# Single substitutions in a minibinder against a plasmid stabilization protein

The starting design was a 68-residue helical minibinder, set with its second and third helices against a plasmid stabilization protein from Campylobacterales. All structures and binding outcomes described here were computed, not measured.

Target sequence: MLKVLFSKTATDNLISQALYIFEQTQSIELSDKYLDDMKEYIVTTLSEFPKAGRPSEELAPNTRKLVYQGYSIIYRIAEKQIEILTLYRENMPKMGV

Starting binder: NPYADALQEIIDTLDALEADNPGSTSIKILKRFAKRTRREILADNSPRMQATASNVIGFLRAMIRWLQ

Binder helix 3 laid Phe59, Met63, Trp66 and Leu67 across a hydrophobic patch that included target Ile15, Ala18, Leu19, Phe22 and Leu35, and helix 2 added Leu30 and Phe33. At the edges, binder Ser26 hydrogen-bonded to target Asp12, and binder Asn55 to the backbone of target Gln26.

Each mutant carried one substitution in the binder and was compared with the parent sequence, meaning the best design up to that point.

## p.Ala62Leu

Binder Ala62, in helix 3, only grazed target Ile28 and Asp32. Leucine was predicted to strengthen binding, and this mutant became the parent sequence. Leu62 packed against target Asp32, so the longer side chain probably filled space that a methyl group had left open.

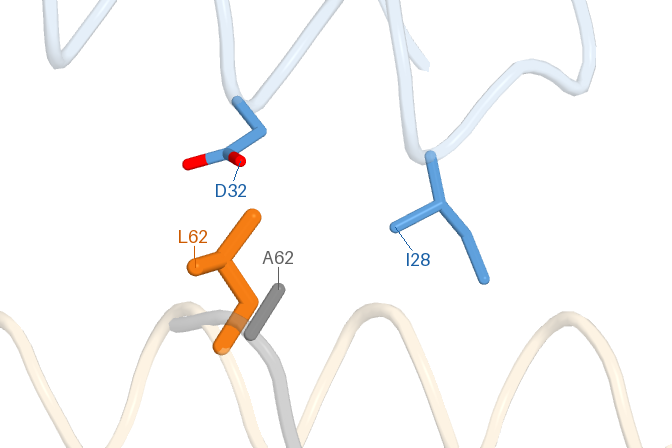
The p.Ala62Leu site, with the old side chain in gray, the new one in orange, and target Ile28 and Asp32 in blue. Only one of the repeated predictions is pictured each time, with dashes for its possible hydrogen bonds; the discussion ignores those that don't recur across predictions.

## p.Gly58Lys

One turn earlier, binder Gly58 made marginal contact with target Ile28. With lysine there, predicted binding was reduced, and glycine stayed. Lys58 did rest against target Ile28, but fitting a long, charged side chain where the helices approached closely may have cost more than the contact returned.

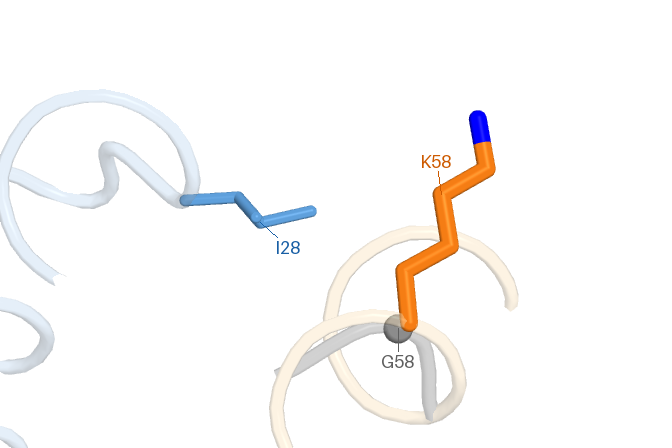
The p.Gly58Lys substitution beside target Ile28.

## p.Asp20Glu

Binder Asp20, in helix 1, lay just within reach of target Lys8. The glutamate mutant was a poorer predicted binder and was dropped. Glu20 had no lasting target contact, and binder Ile29, Asn55 and Leu67 lost their packing against target Leu19, Ile28 and Ile15, respectively. Since the charge was conserved, a small shift in the binder's seating may have been responsible.

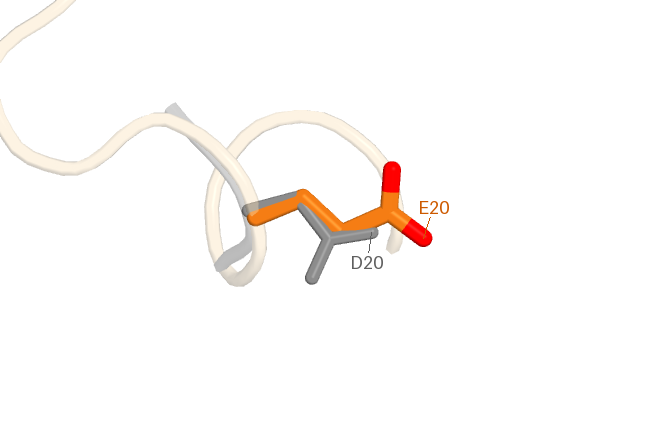
The p.Asp20Glu site, with the old binder overlaid on the new pose and no target residue near enough to draw.

## p.Asn21Gln

Binder Asn21, in the loop after helix 1, brushed target Lys8. Glutamine left predicted binding essentially unchanged and was not adopted. Its own contact was just as faint. Binder Pro22 gained a backbone hydrogen bond to target Lys8 while binder Leu67 lost its packing against target Ile15, and these changes may have offset each other.

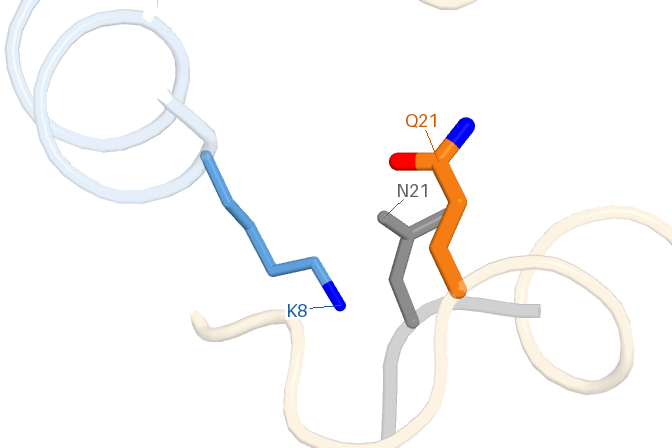
The p.Asn21Gln substitution near target Lys8.

## p.Gly58Trp

Tryptophan replaced binder Gly58, which had scarcely reached target Ile28. The mutant was inferior by the score and was set aside. Like lysine, Trp58 packed against target Ile28. Two chemically different large residues had both fared worse, suggesting that this position had little room to spare.

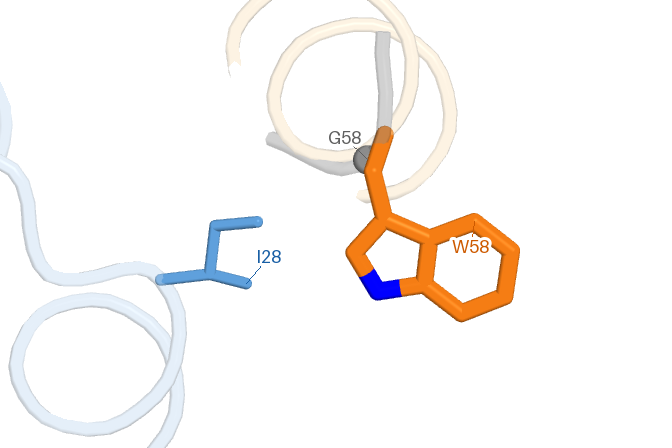
The p.Gly58Trp substitution beside target Ile28.

## p.Phe33Ser

Binder Phe33, in helix 2, lay against target Leu19 and Phe22. Predicted binding was about the same with serine, and the parent sequence was retained. Ser33 made no persistent target contact, so the ring apparently contributed less than its position suggested, perhaps because binder Phe59 also covered both target residues.

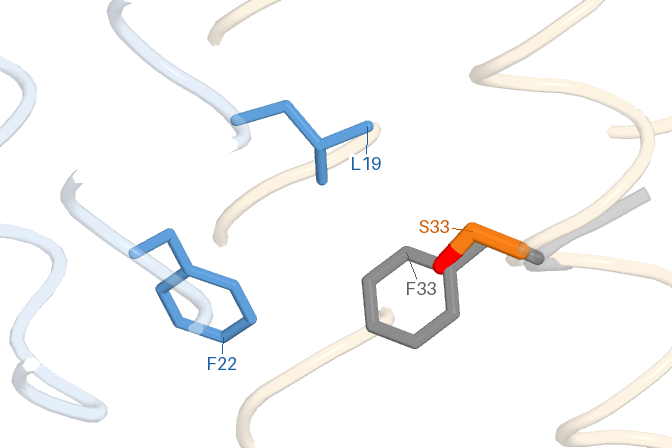
The p.Phe33Ser site with target Leu19 and Phe22.

## p.Leu62His

Binder Leu62, introduced earlier, rested against target Asp32. Histidine was predicted to weaken binding greatly, so leucine remained. His62 only skimmed target Ile28 and Asp32. Its flat, polar ring probably could not reproduce the fit of leucine's branched aliphatic side chain.

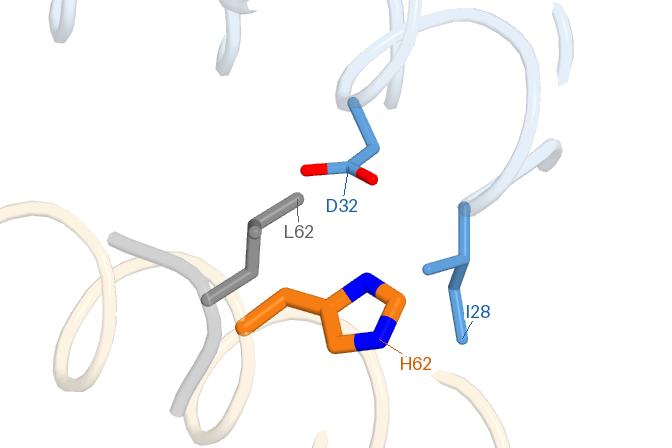
The p.Leu62His site with target Ile28 and Asp32.

## p.Thr25Asn

Binder Thr25, at the start of helix 2, touched target Asp12 lightly. The asparagine mutant was comparable by the score and was not kept. Asn25 made similarly slight contact, as might be expected when one small polar residue replaces another at the rim of an interface.

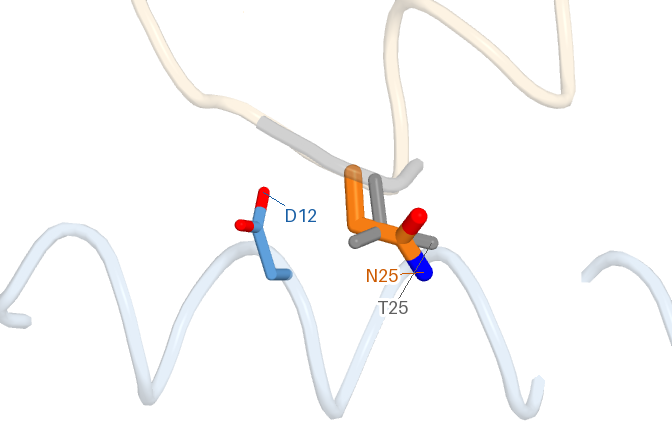
The p.Thr25Asn substitution near target Asp12.

## p.Ser26Tyr

Binder Ser26 hydrogen-bonded to target Asp12 and nestled against both it and target Ile15. The tyrosine mutant was a much poorer predicted binder and was discarded. Tyr26 packed against target Thr11, Asp12 and Ile15 and had a backbone hydrogen bond to Asp12, but serine's side-chain bond was gone. Binder Thr25 replaced Ser24 as a partner for that aspartate, and binder Ile29 and Leu67 lost their target packing. The bulky ring likely disturbed a close-fitting corner.

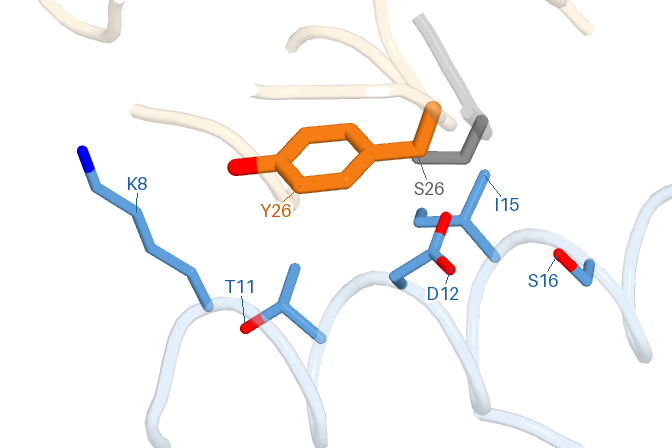
The p.Ser26Tyr site among target Lys8, Thr11, Asp12, Ile15 and Ser16.

## p.Arg39Lys

Binder Arg39, in helix 2, had no stable contact with the target. With lysine, predicted binding was effectively unchanged, and arginine stayed. The new side chain also stood clear of the target and kept the positive charge, which presumably explained the indifference.

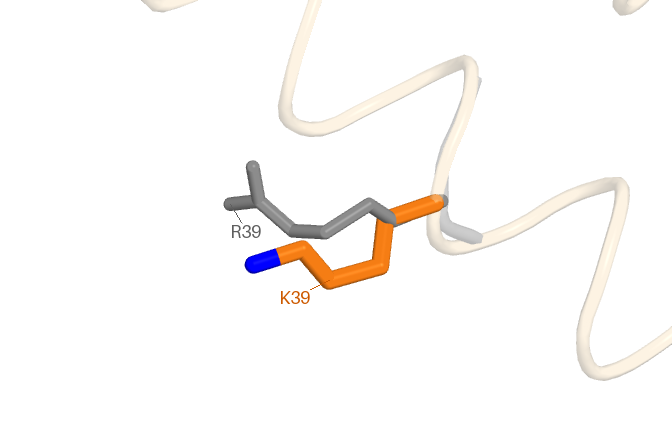
The p.Arg39Lys site, with no target residue close enough to show.

## p.Asn55Phe

In the parent sequence, binder Asn55 packed against target Phe22 and Ile28 and hydrogen-bonded to the backbone of target Gln26. Phenylalanine sharply reduced predicted binding and was rejected. Phe55 kept only the contact with target Phe22. Elsewhere, binder Thr25 gained a backbone hydrogen bond to target Asp12, and binder Leu67 came off target Ile15. The likeliest cost was the missing amide, since a phenyl ring cannot replace its hydrogen bond.

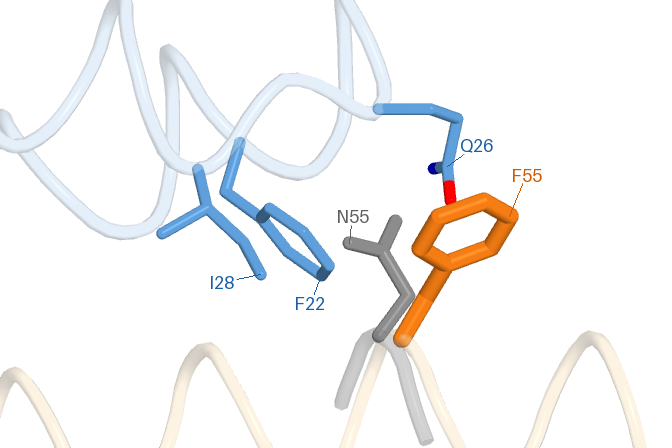
The p.Asn55Phe site with target Phe22, Gln26 and Ile28.

## p.Ser26Arg

Arginine took the place of binder Ser26, which had bonded to target Asp12 and lain against target Ile15. This mutant was far inferior by the score, and serine remained. Arg26 packed against target Asp12 and Ser16 but hydrogen-bonded to the serine, forming no salt bridge with the aspartate. Binder Asn21 and Trp66 gained contacts with target Lys8 and Leu14, respectively, while binder Ile29 lost target Leu19. As with tyrosine, the residue seemed too large to preserve the original geometry.

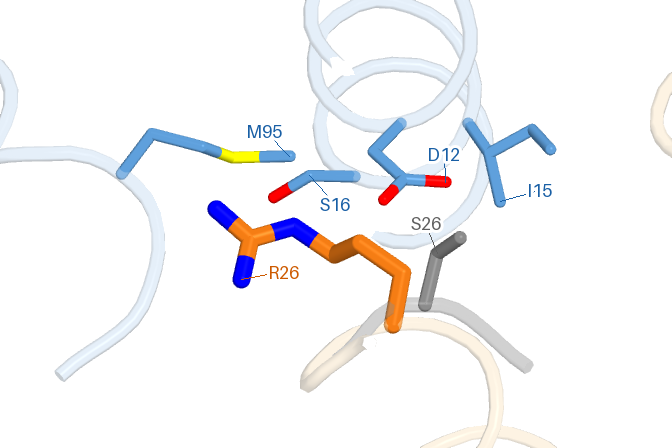
The p.Ser26Arg site with target Asp12, Ile15, Ser16 and Met95.

## p.Phe59His

Binder Phe59 sat centrally, against target Ala18, Leu19, Phe22 and Ser31. Histidine was predicted to weaken binding severely and was not carried forward. The complex could not be modelled reliably, leaving no new contacts to interpret. A smaller, more polar ring was plausibly a poor match for this largely hydrophobic site.

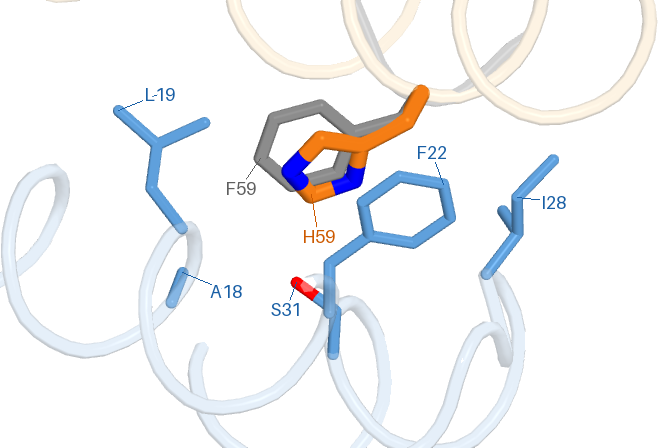
The p.Phe59His site with target Ala18, Leu19, Phe22, Ile28 and Ser31.

## p.Lys35Thr

Binder Lys35, in helix 2, did not consistently touch the target. The threonine mutant was about as good a predicted binder, and the parent sequence stood. Thr35 found no target partner either, suggesting that the position had little bearing on the interface.

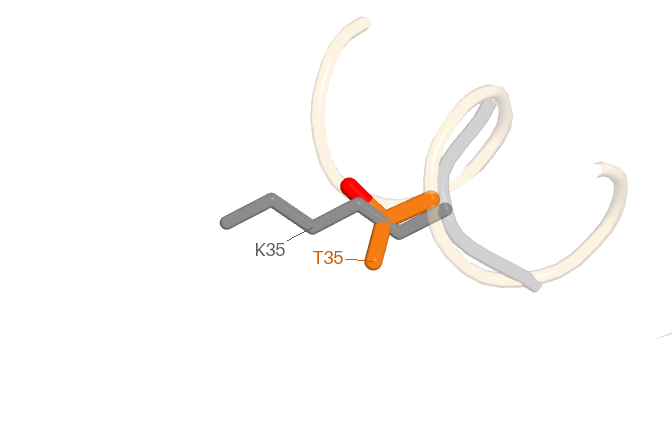
The p.Lys35Thr site, with no target residue within drawing range.

## p.Ser24Asn

From the loop before helix 2, binder Ser24 hydrogen-bonded to target Asp12. Predicted binding was reduced with asparagine, so serine was kept. Asn24 lost the bond and only grazed the aspartate. Asparagine can donate hydrogen bonds too, but its longer reach probably put the donor out of position.

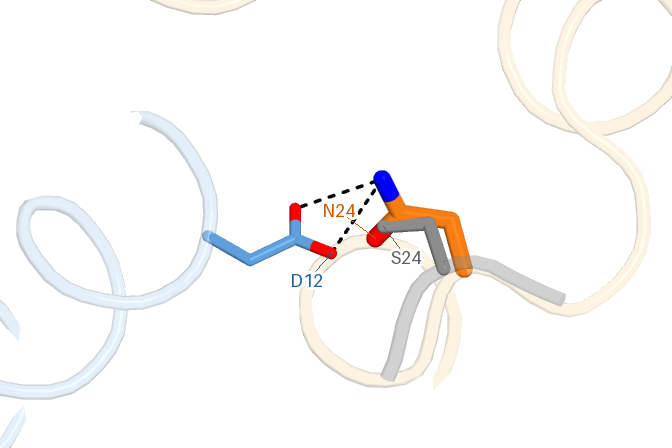
The p.Ser24Asn substitution beside target Asp12.

## p.Phe59Glu

Glutamate replaced binder Phe59, whose ring had contacted target Ala18, Leu19, Phe22 and Ser31. The result was a far poorer predicted binder, which was dropped. Glu59 still met target Leu19 and Phe22 and hydrogen-bonded to target Ser31, but no longer packed against target Ala18. Binder Asn55 lost its hold on target Gln26 and Ile28, as did binder Ile29 on target Leu19. Together with the histidine result, this suggested that polar groups were costly to bury here.

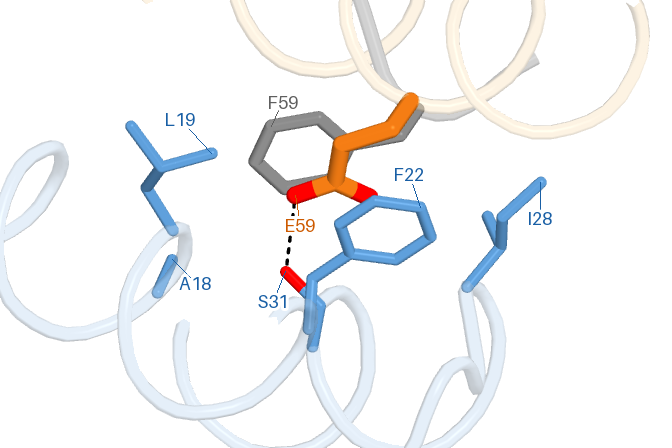
The p.Phe59Glu site with target Ala18, Leu19, Phe22, Ile28 and Ser31.

## p.Met63Phe

Binder Met63, in helix 3, fitted among target Ile15, Ala18 and Leu35. Phenylalanine greatly reduced predicted binding, and methionine stayed. No trustworthy bound arrangement emerged, so contacts could not explain the result. A rigid ring may have been unable to enter a space that suited flexible methionine.

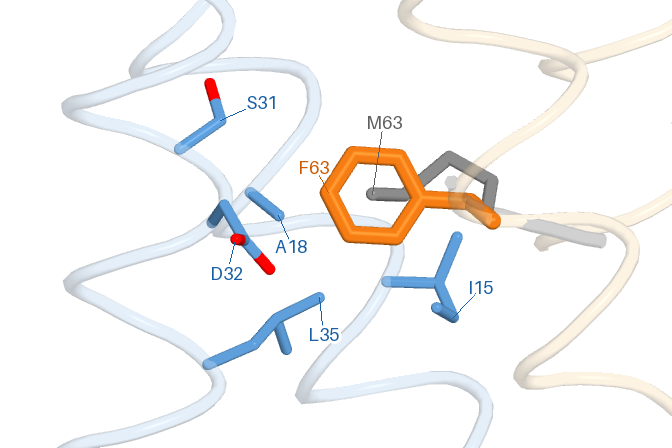
The p.Met63Phe site with target Ile15, Ala18, Ser31, Asp32 and Leu35.

## p.Ile29Gln

Binder Ile29, in helix 2, leaned on target Leu19. With glutamine, predicted binding was improved, and the substitution joined the parent sequence. Gln29 preserved that packing and added a hydrogen bond to target Ser16. It probably suited the border of the hydrophobic patch, offering methylene groups to the leucine and an amide to the serine.

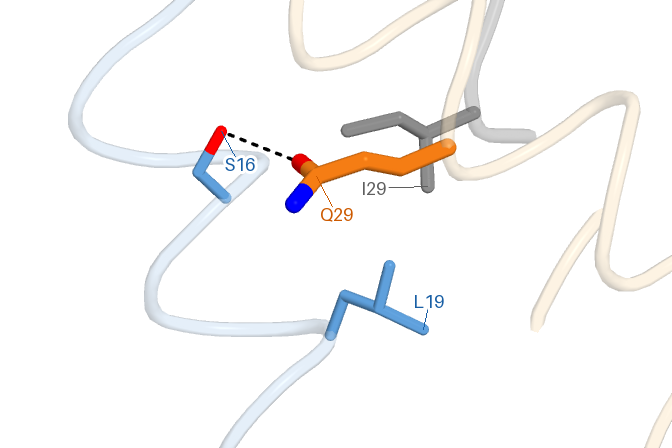
The p.Ile29Gln site with target Ser16 and Leu19.

## The final design: p.Ile29Gln + p.Ala62Leu

The best design overall carried p.Ile29Gln + p.Ala62Leu. It was a far better predicted binder than the starting design, and its interface was modelled with confidence.

Final binder: NPYADALQEIIDTLDALEADNPGSTSIKQLKRFAKRTRREILADNSPRMQATASNVIGFLRLMIRWLQ

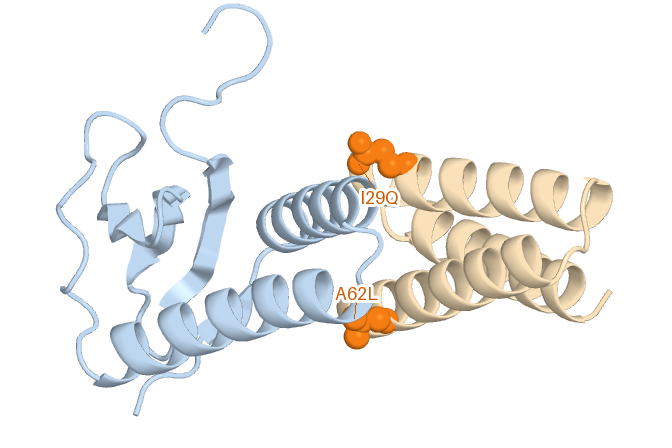
The final complex, with the target in pale blue, the binder in pale orange, and the side chains changed by p.Ile29Gln + p.Ala62Leu as orange spheres.

## What the predictions favored for this target

The predictions favored a well-fitted hydrophobic face on binder helix 3: Phe59 against target Ala18, Leu19 and Phe22, flexible Met63 among target Ile15, Ala18 and Leu35, and aliphatic Leu62 against target Asp32. Binder Leu30, Val56, Trp66 and Leu67 completed the modelled packing, although none was varied.

Around that core, the favored binder residues were precisely placed hydrogen-bonding ones: small serines at 24 and 26 for target Asp12, glutamine at 29 for target Ser16, and asparagine at 55 for the backbone of target Gln26. Binder positions 21, 25, 33, 35 and 39 each tolerated the one alternative tried.

On the binder, the predictions argued against large side chains at 26 and 58, polar or charged ones at 59, histidine at 62, phenylalanine at 55 or 63, and lengthening the side chain at 20 or 24.